User: The target is a bacterial rhodanese domain-containing protein, with this sequence: MATPVMAHDSAKAKEFFEAKMAFTTGPVELERMMKNKEVNVVDVRAAEDYAEGHIPGAVSLPKDQWAGLKGLRKDKVNVLYCYSQVCHLAATAAVQFAGQGYPIMELEGGWRWWKDDGFDVEK

The starting nanobody, numbered sequentially along its chain, is: QVQLQESGGGLVQAGGSLRLSCKASGIDTSDLRMTWYRQAPGKERELVALIFGLPSPMTVDSVKGRFTISRDNVQNTVYLEMNNLKPEDTAVYYCNANEKYTADSYWGQGTQVTVSS

Structure prediction before any mutation:
């Protein structure tokens, strides 16, 4: 029943939104970082959805393969994405991979925003 | 005109320390993602450390515990404290500033760090 007390705690809210800005990126910034080879893009959607279309150069790392950490890099920021802005799968993966010492960001908007905004795709 | 100016590189013996600075002009870095990269000959540029807002600054595992990134917003300067240096840390170190709203990216000229055994 209780509304989380955190919503009324201004200091905690500030910390959360600062972290959000630090650990997220958008499509325009991601595209530039990709062209400069600064990041490793990681698709945590189902493998069959990856096969139908994904962000160019993205590594396929669906949930059943997270324990293996295949394709993650410790020398680049790994930018994770899932289906959409409201898909929590990428954030769940980020908790796990950051806990293993990987540099992590999440792409806001996920696959849907990337595709719908007309950025390059790969099949 | 935006400029990032790295300094503090040089030759140092293994086990030694250096402090790199990245002084910015023409842009306020307090709200930017500031990143140190390094590039050794024949290798891709690699992430070393970044700072943005308040979660704690991040460093990559290969330098964790040895390097620390920090920011002085009064001086508009970002630092990389490098301790217990190893020959594999030899590289040109670059400072980078990313502006989220415009997605503009700025780079310094680089400063050479050479660690002798």

Advisor: All the structures and binding effects discussed here are inferred by computation, and none is measured.

User: What does S105D do in the binder's CDR3?

Advisor: The candidate is predicted to bind worse. Ser105 rests against the target's Arg32, so aspartate might seem a natural partner, but the variant has no reliable pose from which to read contacts or a cause. The starting design remains the incumbent.

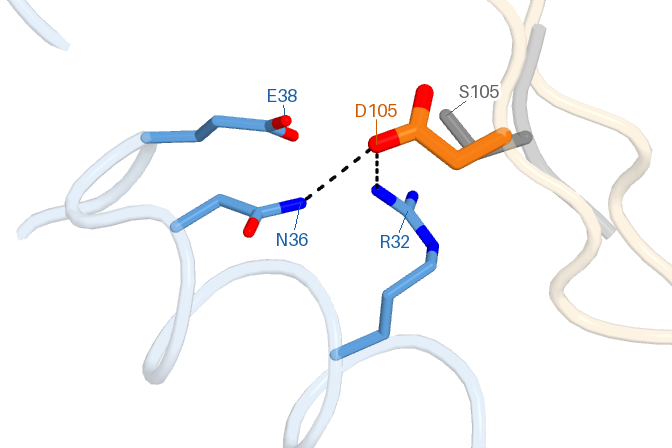
S105D beside target Arg32, Asn36 and Glu38, with the old side chain in gray, the new one in orange and target residues in blue. These views use one predicted model apiece and draw its polar contacts as dashes; the discussion ignores those that don't recur across predictions.

User: And L50I, in CDR2?

Advisor: Predicted affinity increases greatly, and this candidate becomes the incumbent. Leucine and isoleucine both only graze the target's Val77, and the one new contact, between binder Arg33 and target Arg32, brings like charges together. Neither explains the gain. Isoleucine branches closer to the backbone and may help shape the binding face, but that is conjecture.

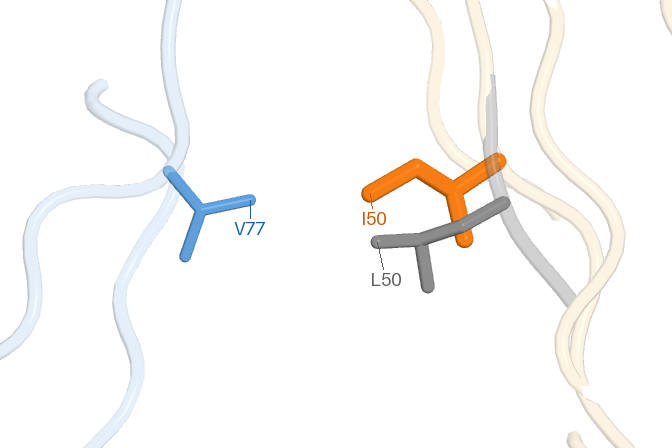
L50I shown with target Val77.

User: With Ile50 in place, what about L54V together with S105K?

Advisor: The modelled interface deteriorates sharply, so neither is kept. In the incumbent, Leu54 in CDR2 lies against the target's Glu18, Ala19, Ala22 and Phe23, while Ser105 touches and hydrogen-bonds to target Arg32. Valine has less reach, and lysine would put a positive charge beside an arginine. Either could hurt, but no dependable pose emerges and the two effects cannot be separated.

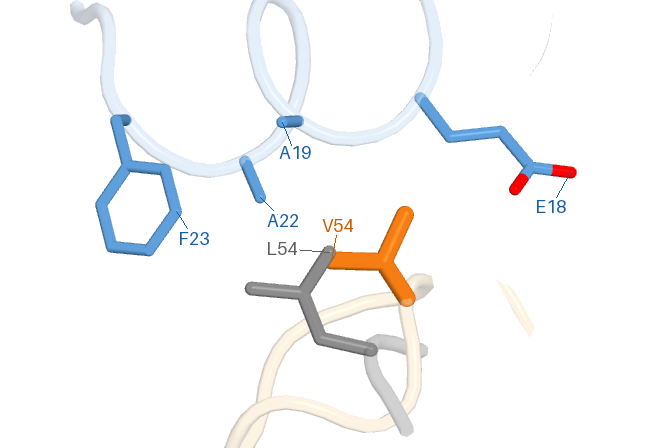
L54V among target Glu18, Ala19, Ala22 and Phe23.

User: How does R33K fare when paired with L54N?

Advisor: It comes out far behind in the prediction, and the incumbent stays. Arg33 in CDR1 forms a salt bridge with target Glu29 and leans on target Met105. Lysine keeps the charge but lacks arginine's flat, hydrogen-bonding tip, while asparagine at 54 brings a polar group to a largely nonpolar patch. The pose is too uncertain to show which matters more.

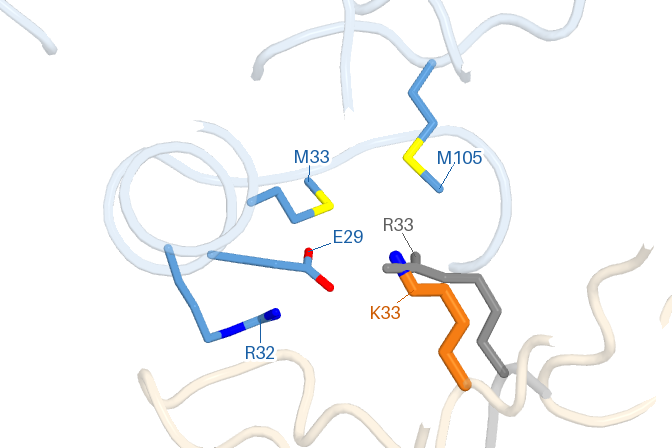
R33K with target Glu29, Arg32, Met33 and Met105.

User: What happens with S105N?

Advisor: Predicted affinity decreases, and serine stays. Asn105 still touches the target's Arg32 but does not reproduce serine's hydrogen bond. Elsewhere, binder Pro55 meets target Glu18, and binder Arg33 no longer sits close to target Arg32, yet the net result is a loss. A small side chain may simply fit this spot more easily.

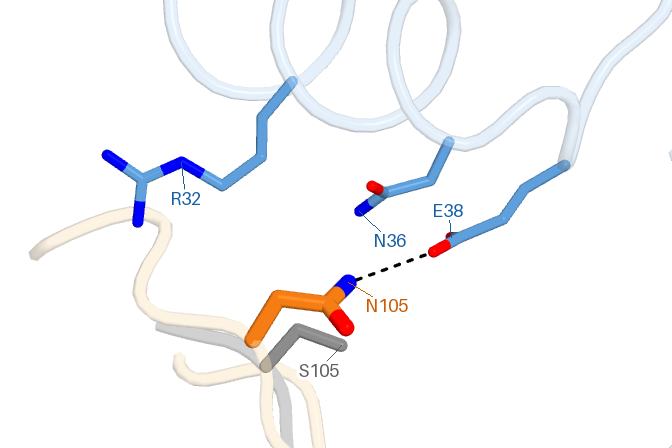
S105N next to target Arg32, Asn36 and Glu38.

User: What about T102S, in CDR3?

Advisor: The modelled interface improves, making this the new incumbent. Thr102 has no consistent contact with the target, and Ser102 only brushes Val28, Glu29 and Arg32. The larger change is next door, where binder Tyr101 now hydrogen-bonds to target Thr24, rests on Thr25 and makes a backbone hydrogen bond with Glu29. Binder Ala103 loses its contact with Glu29, and binder Ser105 its hydrogen bond to Arg32. Removing threonine's methyl group plausibly lets the loop settle differently, with a net benefit.

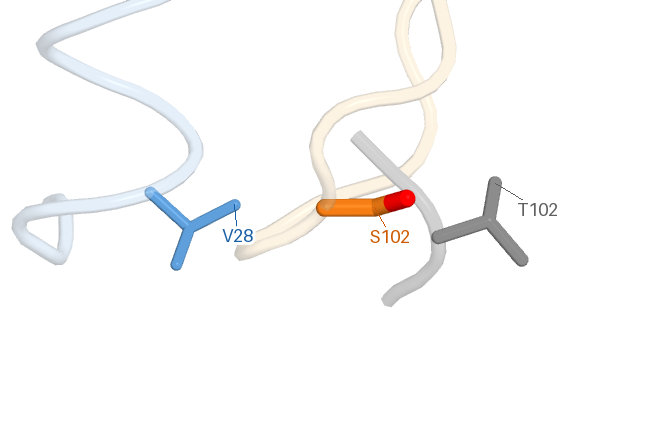
T102S shown with target Val28.

User: Now that the binder carries Ile50 and Ser102, what does P55I do?

Advisor: Predicted affinity is essentially unchanged, and the substitution is not adopted. Pro55 in CDR2 makes no lasting contact in the incumbent, whereas isoleucine settles against the target's Glu18, Ala19, Ala22 and Phe23. Binder Tyr101 also reaches target Gly26. Losing proline's rigidity might offset the added packing; in any case, more contact does not guarantee a better prediction.

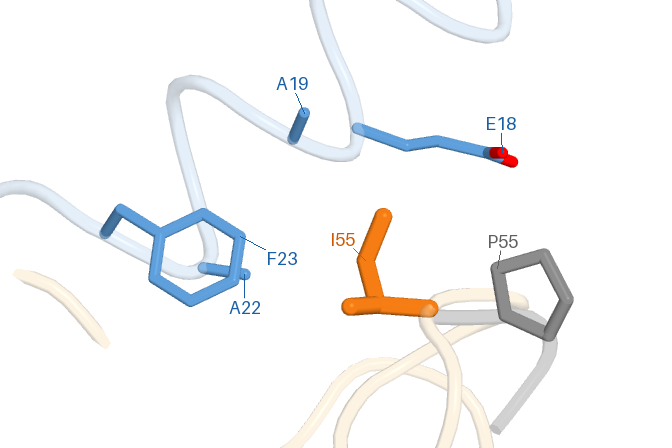
P55I among target Glu18, Ala19, Ala22 and Phe23.

User: And K100M, in CDR3?

Advisor: This candidate is predicted to bind much worse and is dropped. Lys100 hydrogen-bonds to the backbone of target Met21 and Thr24, lies against Met21 and forms a salt bridge with Glu29. Methionine has similar length but no charged amine, and it only skims those residues and Thr25. Binder Tyr101 also loses its contact with Met21. The site appears to need a positive group that donates hydrogen bonds.

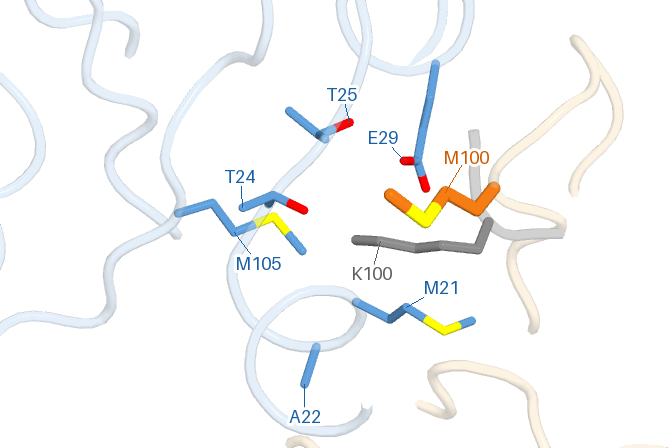
K100M surrounded by target Met21, Ala22, Thr24, Thr25, Glu29 and Met105.

User: How does F52R turn out, in CDR2?

Advisor: Predicted affinity decreases steeply, so phenylalanine stays. Its ring sits on the target's Met21 and Ala22, both nonpolar. The arginine variant cannot be placed with confidence, but a likely explanation is that a flexible, charged side chain replaces that snug ring poorly.

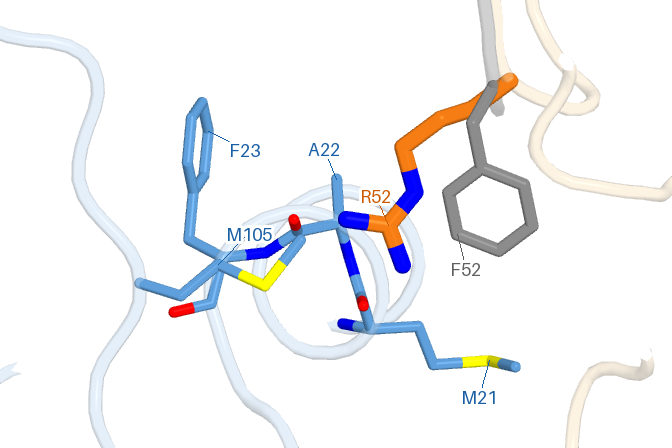
F52R laid onto the incumbent's pose, with target Met21, Ala22, Phe23 and Met105.

User: What is the effect of K100R?

Advisor: It comes out behind in the prediction, though by less than methionine does, and Lys100 is retained. Arginine keeps the hydrogen bonds to the backbone of target Met21 and Thr24, along with the packing on Met21, but loses the salt bridge to Glu29. Charge alone seems insufficient: lysine's compact tip can apparently reach the backbone and the carboxylate at once.

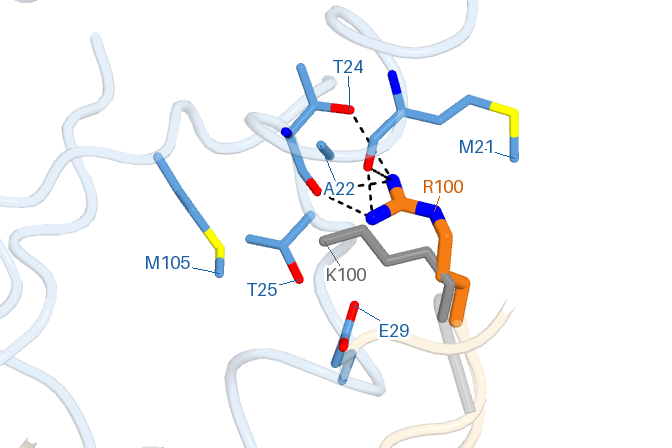
K100R surrounded by target Met21, Ala22, Thr24, Thr25, Glu29 and Met105.

User: Suppose S30G is combined with F52R?

Advisor: The modelled interface deteriorates badly, with no trustworthy pose, and the incumbent stands. Ser30 in CDR1 has no regular contact with the target, while Phe52 covers target Met21 and Ala22. F52R alone already causes a large predicted loss, so all this shows about Gly30 is that it does not rescue it.

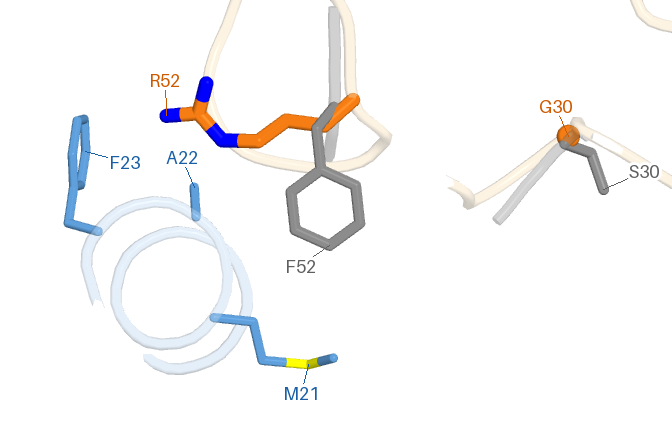
F52R and S30G laid onto the incumbent's pose, with target Met21, Ala22 and Phe23.

User: What does S102N do?

Advisor: The candidate is predicted to bind worse, so Ser102 stays. In place of serine's light contacts, Asn102 makes a backbone hydrogen bond with target Arg32, but binder Tyr101 loses its hydrogen bonds to target Thr24 and Glu29. Those bonds are missing with both threonine and asparagine at 102, which suggests that the smaller serine helps by letting its neighbor sit well.

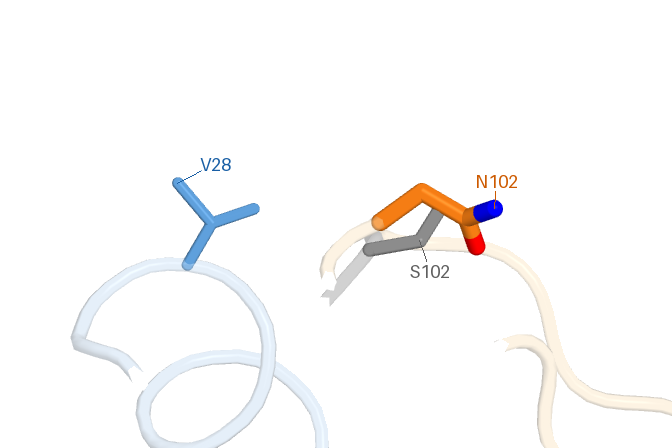
S102N shown with target Val28.

User: And I50L, restoring the original residue?

Advisor: Predicted affinity decreases, and Ile50 is kept. Once again, both side chains make only glancing contact with target Val77. The preference for isoleucine therefore holds with Ser102 present, though the contacts still do not account for it.

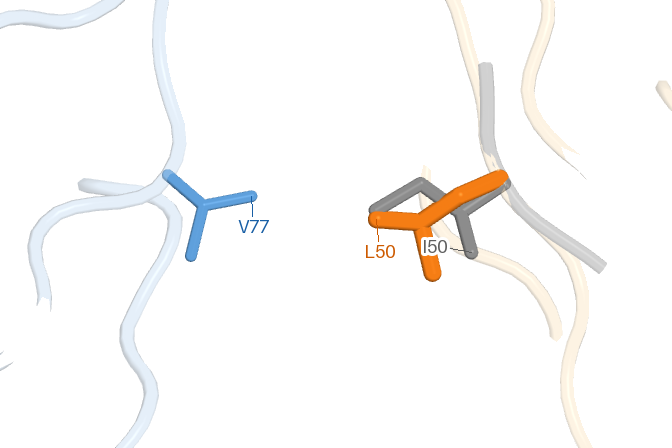
I50L shown with target Val77.

User: What about M58F together with S105D?

Advisor: The pair comes out behind in the prediction, and neither is carried forward. Phe58 in CDR2 rests on the target's Pro103, as methionine does. Asp105 keeps serine's contact with target Arg32 and adds a salt bridge, but it also lies near target Glu38, where repulsion may cancel the benefit. That fits the earlier result for S105D alone, although a cost from Phe58 cannot be excluded.

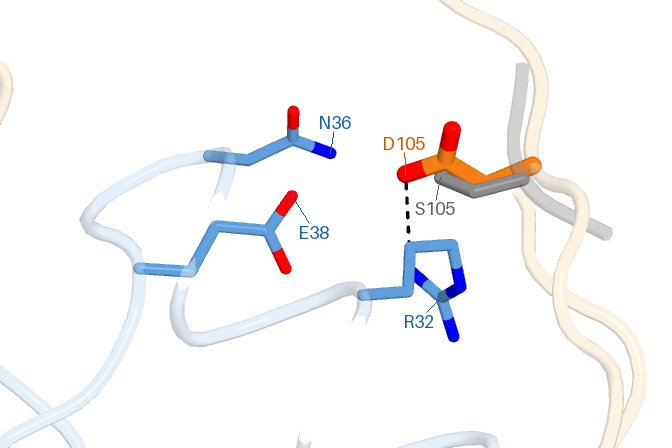
S105D beside target Arg32, Asn36 and Glu38.

User: How does P55I fare alongside N98G?

Advisor: The modelled interface improves, and this candidate takes over as the incumbent. Ile55 again covers the target's Glu18, Ala19, Ala22 and Phe23. In CDR3, Asn98 gives up its hydrogen bond to target Arg32, which glycine hardly touches, but binder Glu99 and Asp104 each gain a backbone hydrogen bond with that arginine. Glycine may give the loop room or freedom to close around it. Since P55I alone makes no real difference on the same incumbent, the gain points to N98G, either by itself or in concert with Ile55.

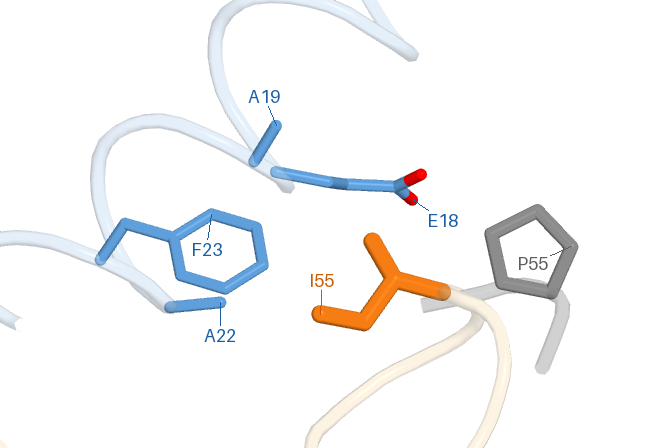
P55I against target Glu18, Ala19, Ala22 and Phe23.

User: And F52W with S105L?

Advisor: This candidate is predicted to bind far worse, leaving the incumbent in place. Trp52 still lies on target Met21 and Ala22, and Leu105 on target Arg32. Binder Lys100 gains a hydrogen bond to target Thr24, but in the framework, Glu46 loses contact with target Asp75 and Trp107 with target Glu38. The bulkier side chains may shift how the nanobody sits, though neither can be blamed individually.

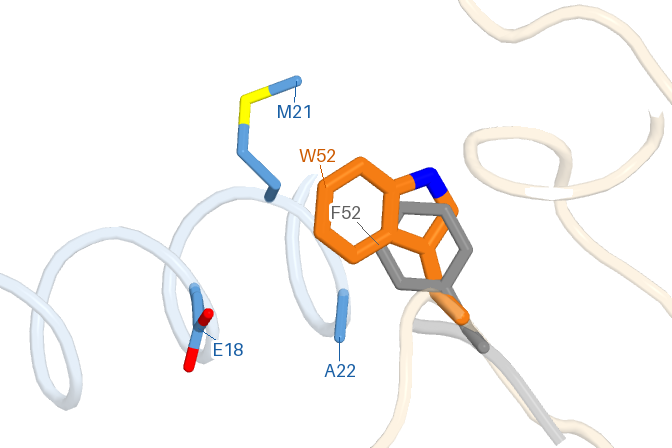
F52W with target Glu18, Met21 and Ala22.

User: Which design is best overall?

Advisor: The one carrying L50I, P55I, N98G and T102S. It comes out far ahead of the start in the prediction, and its interface is modelled with confidence.

Its sequence is: QVQLQESGGGLVQAGGSLRLSCKASGIDTSDLRMTWYRQAPGKERELVAIIFGLISPMTVDSVKGRFTISRDNVQNTVYLEMNNLKPEDTAVYYCNAGEKYSADSYWGQGTQVTVSS

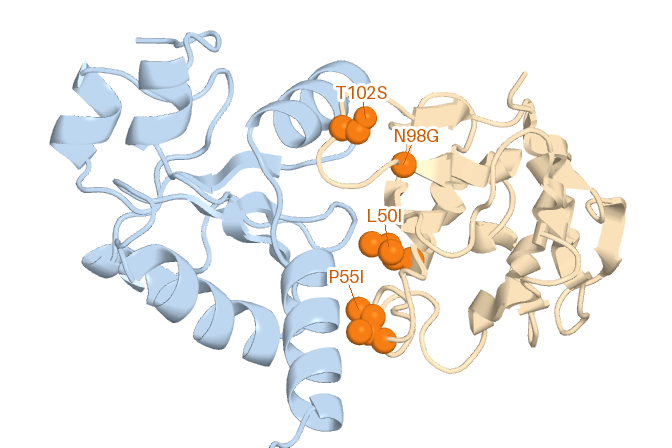
The final complex, with the target in pale blue, the binder in pale orange and side chains that differ from the start as orange spheres.

User: What does this target want from a binder?

Advisor: The predictions favor lysine at binder position 100, linking the backbone of target Met21 and Thr24 to the charge of Glu29, with Tyr101 bound alongside. They favor small residues nearby in CDR3: Ser102, Ser105 and, at least with Ile55, Gly98. These appear to let the loop's backbone engage target Arg32.

In CDR2, the predictions favor Phe52 on target Met21 and Ala22, and isoleucine at 50 despite its slight contact. Ile55 suits the patch around target Ala19 and Phe23 but brings no predicted gain alone. Binder Arg33 and Leu54 are safest kept, although they are changed only in paired substitutions.

The framework also contributes to the model: binder Glu44 pairs with target Arg73 and Lys76, Asp61 with Lys74, and Leu47 hydrogen-bonds backbone to backbone with Asp75, while binder Tyr37 and Trp107 meet target Glu38. No candidate tests those positions.

The predictions argue against methionine or arginine at 100, arginine at 52, and replacing serine with something larger at 102 or 105, even when the change offers a new hydrogen bond or salt bridge.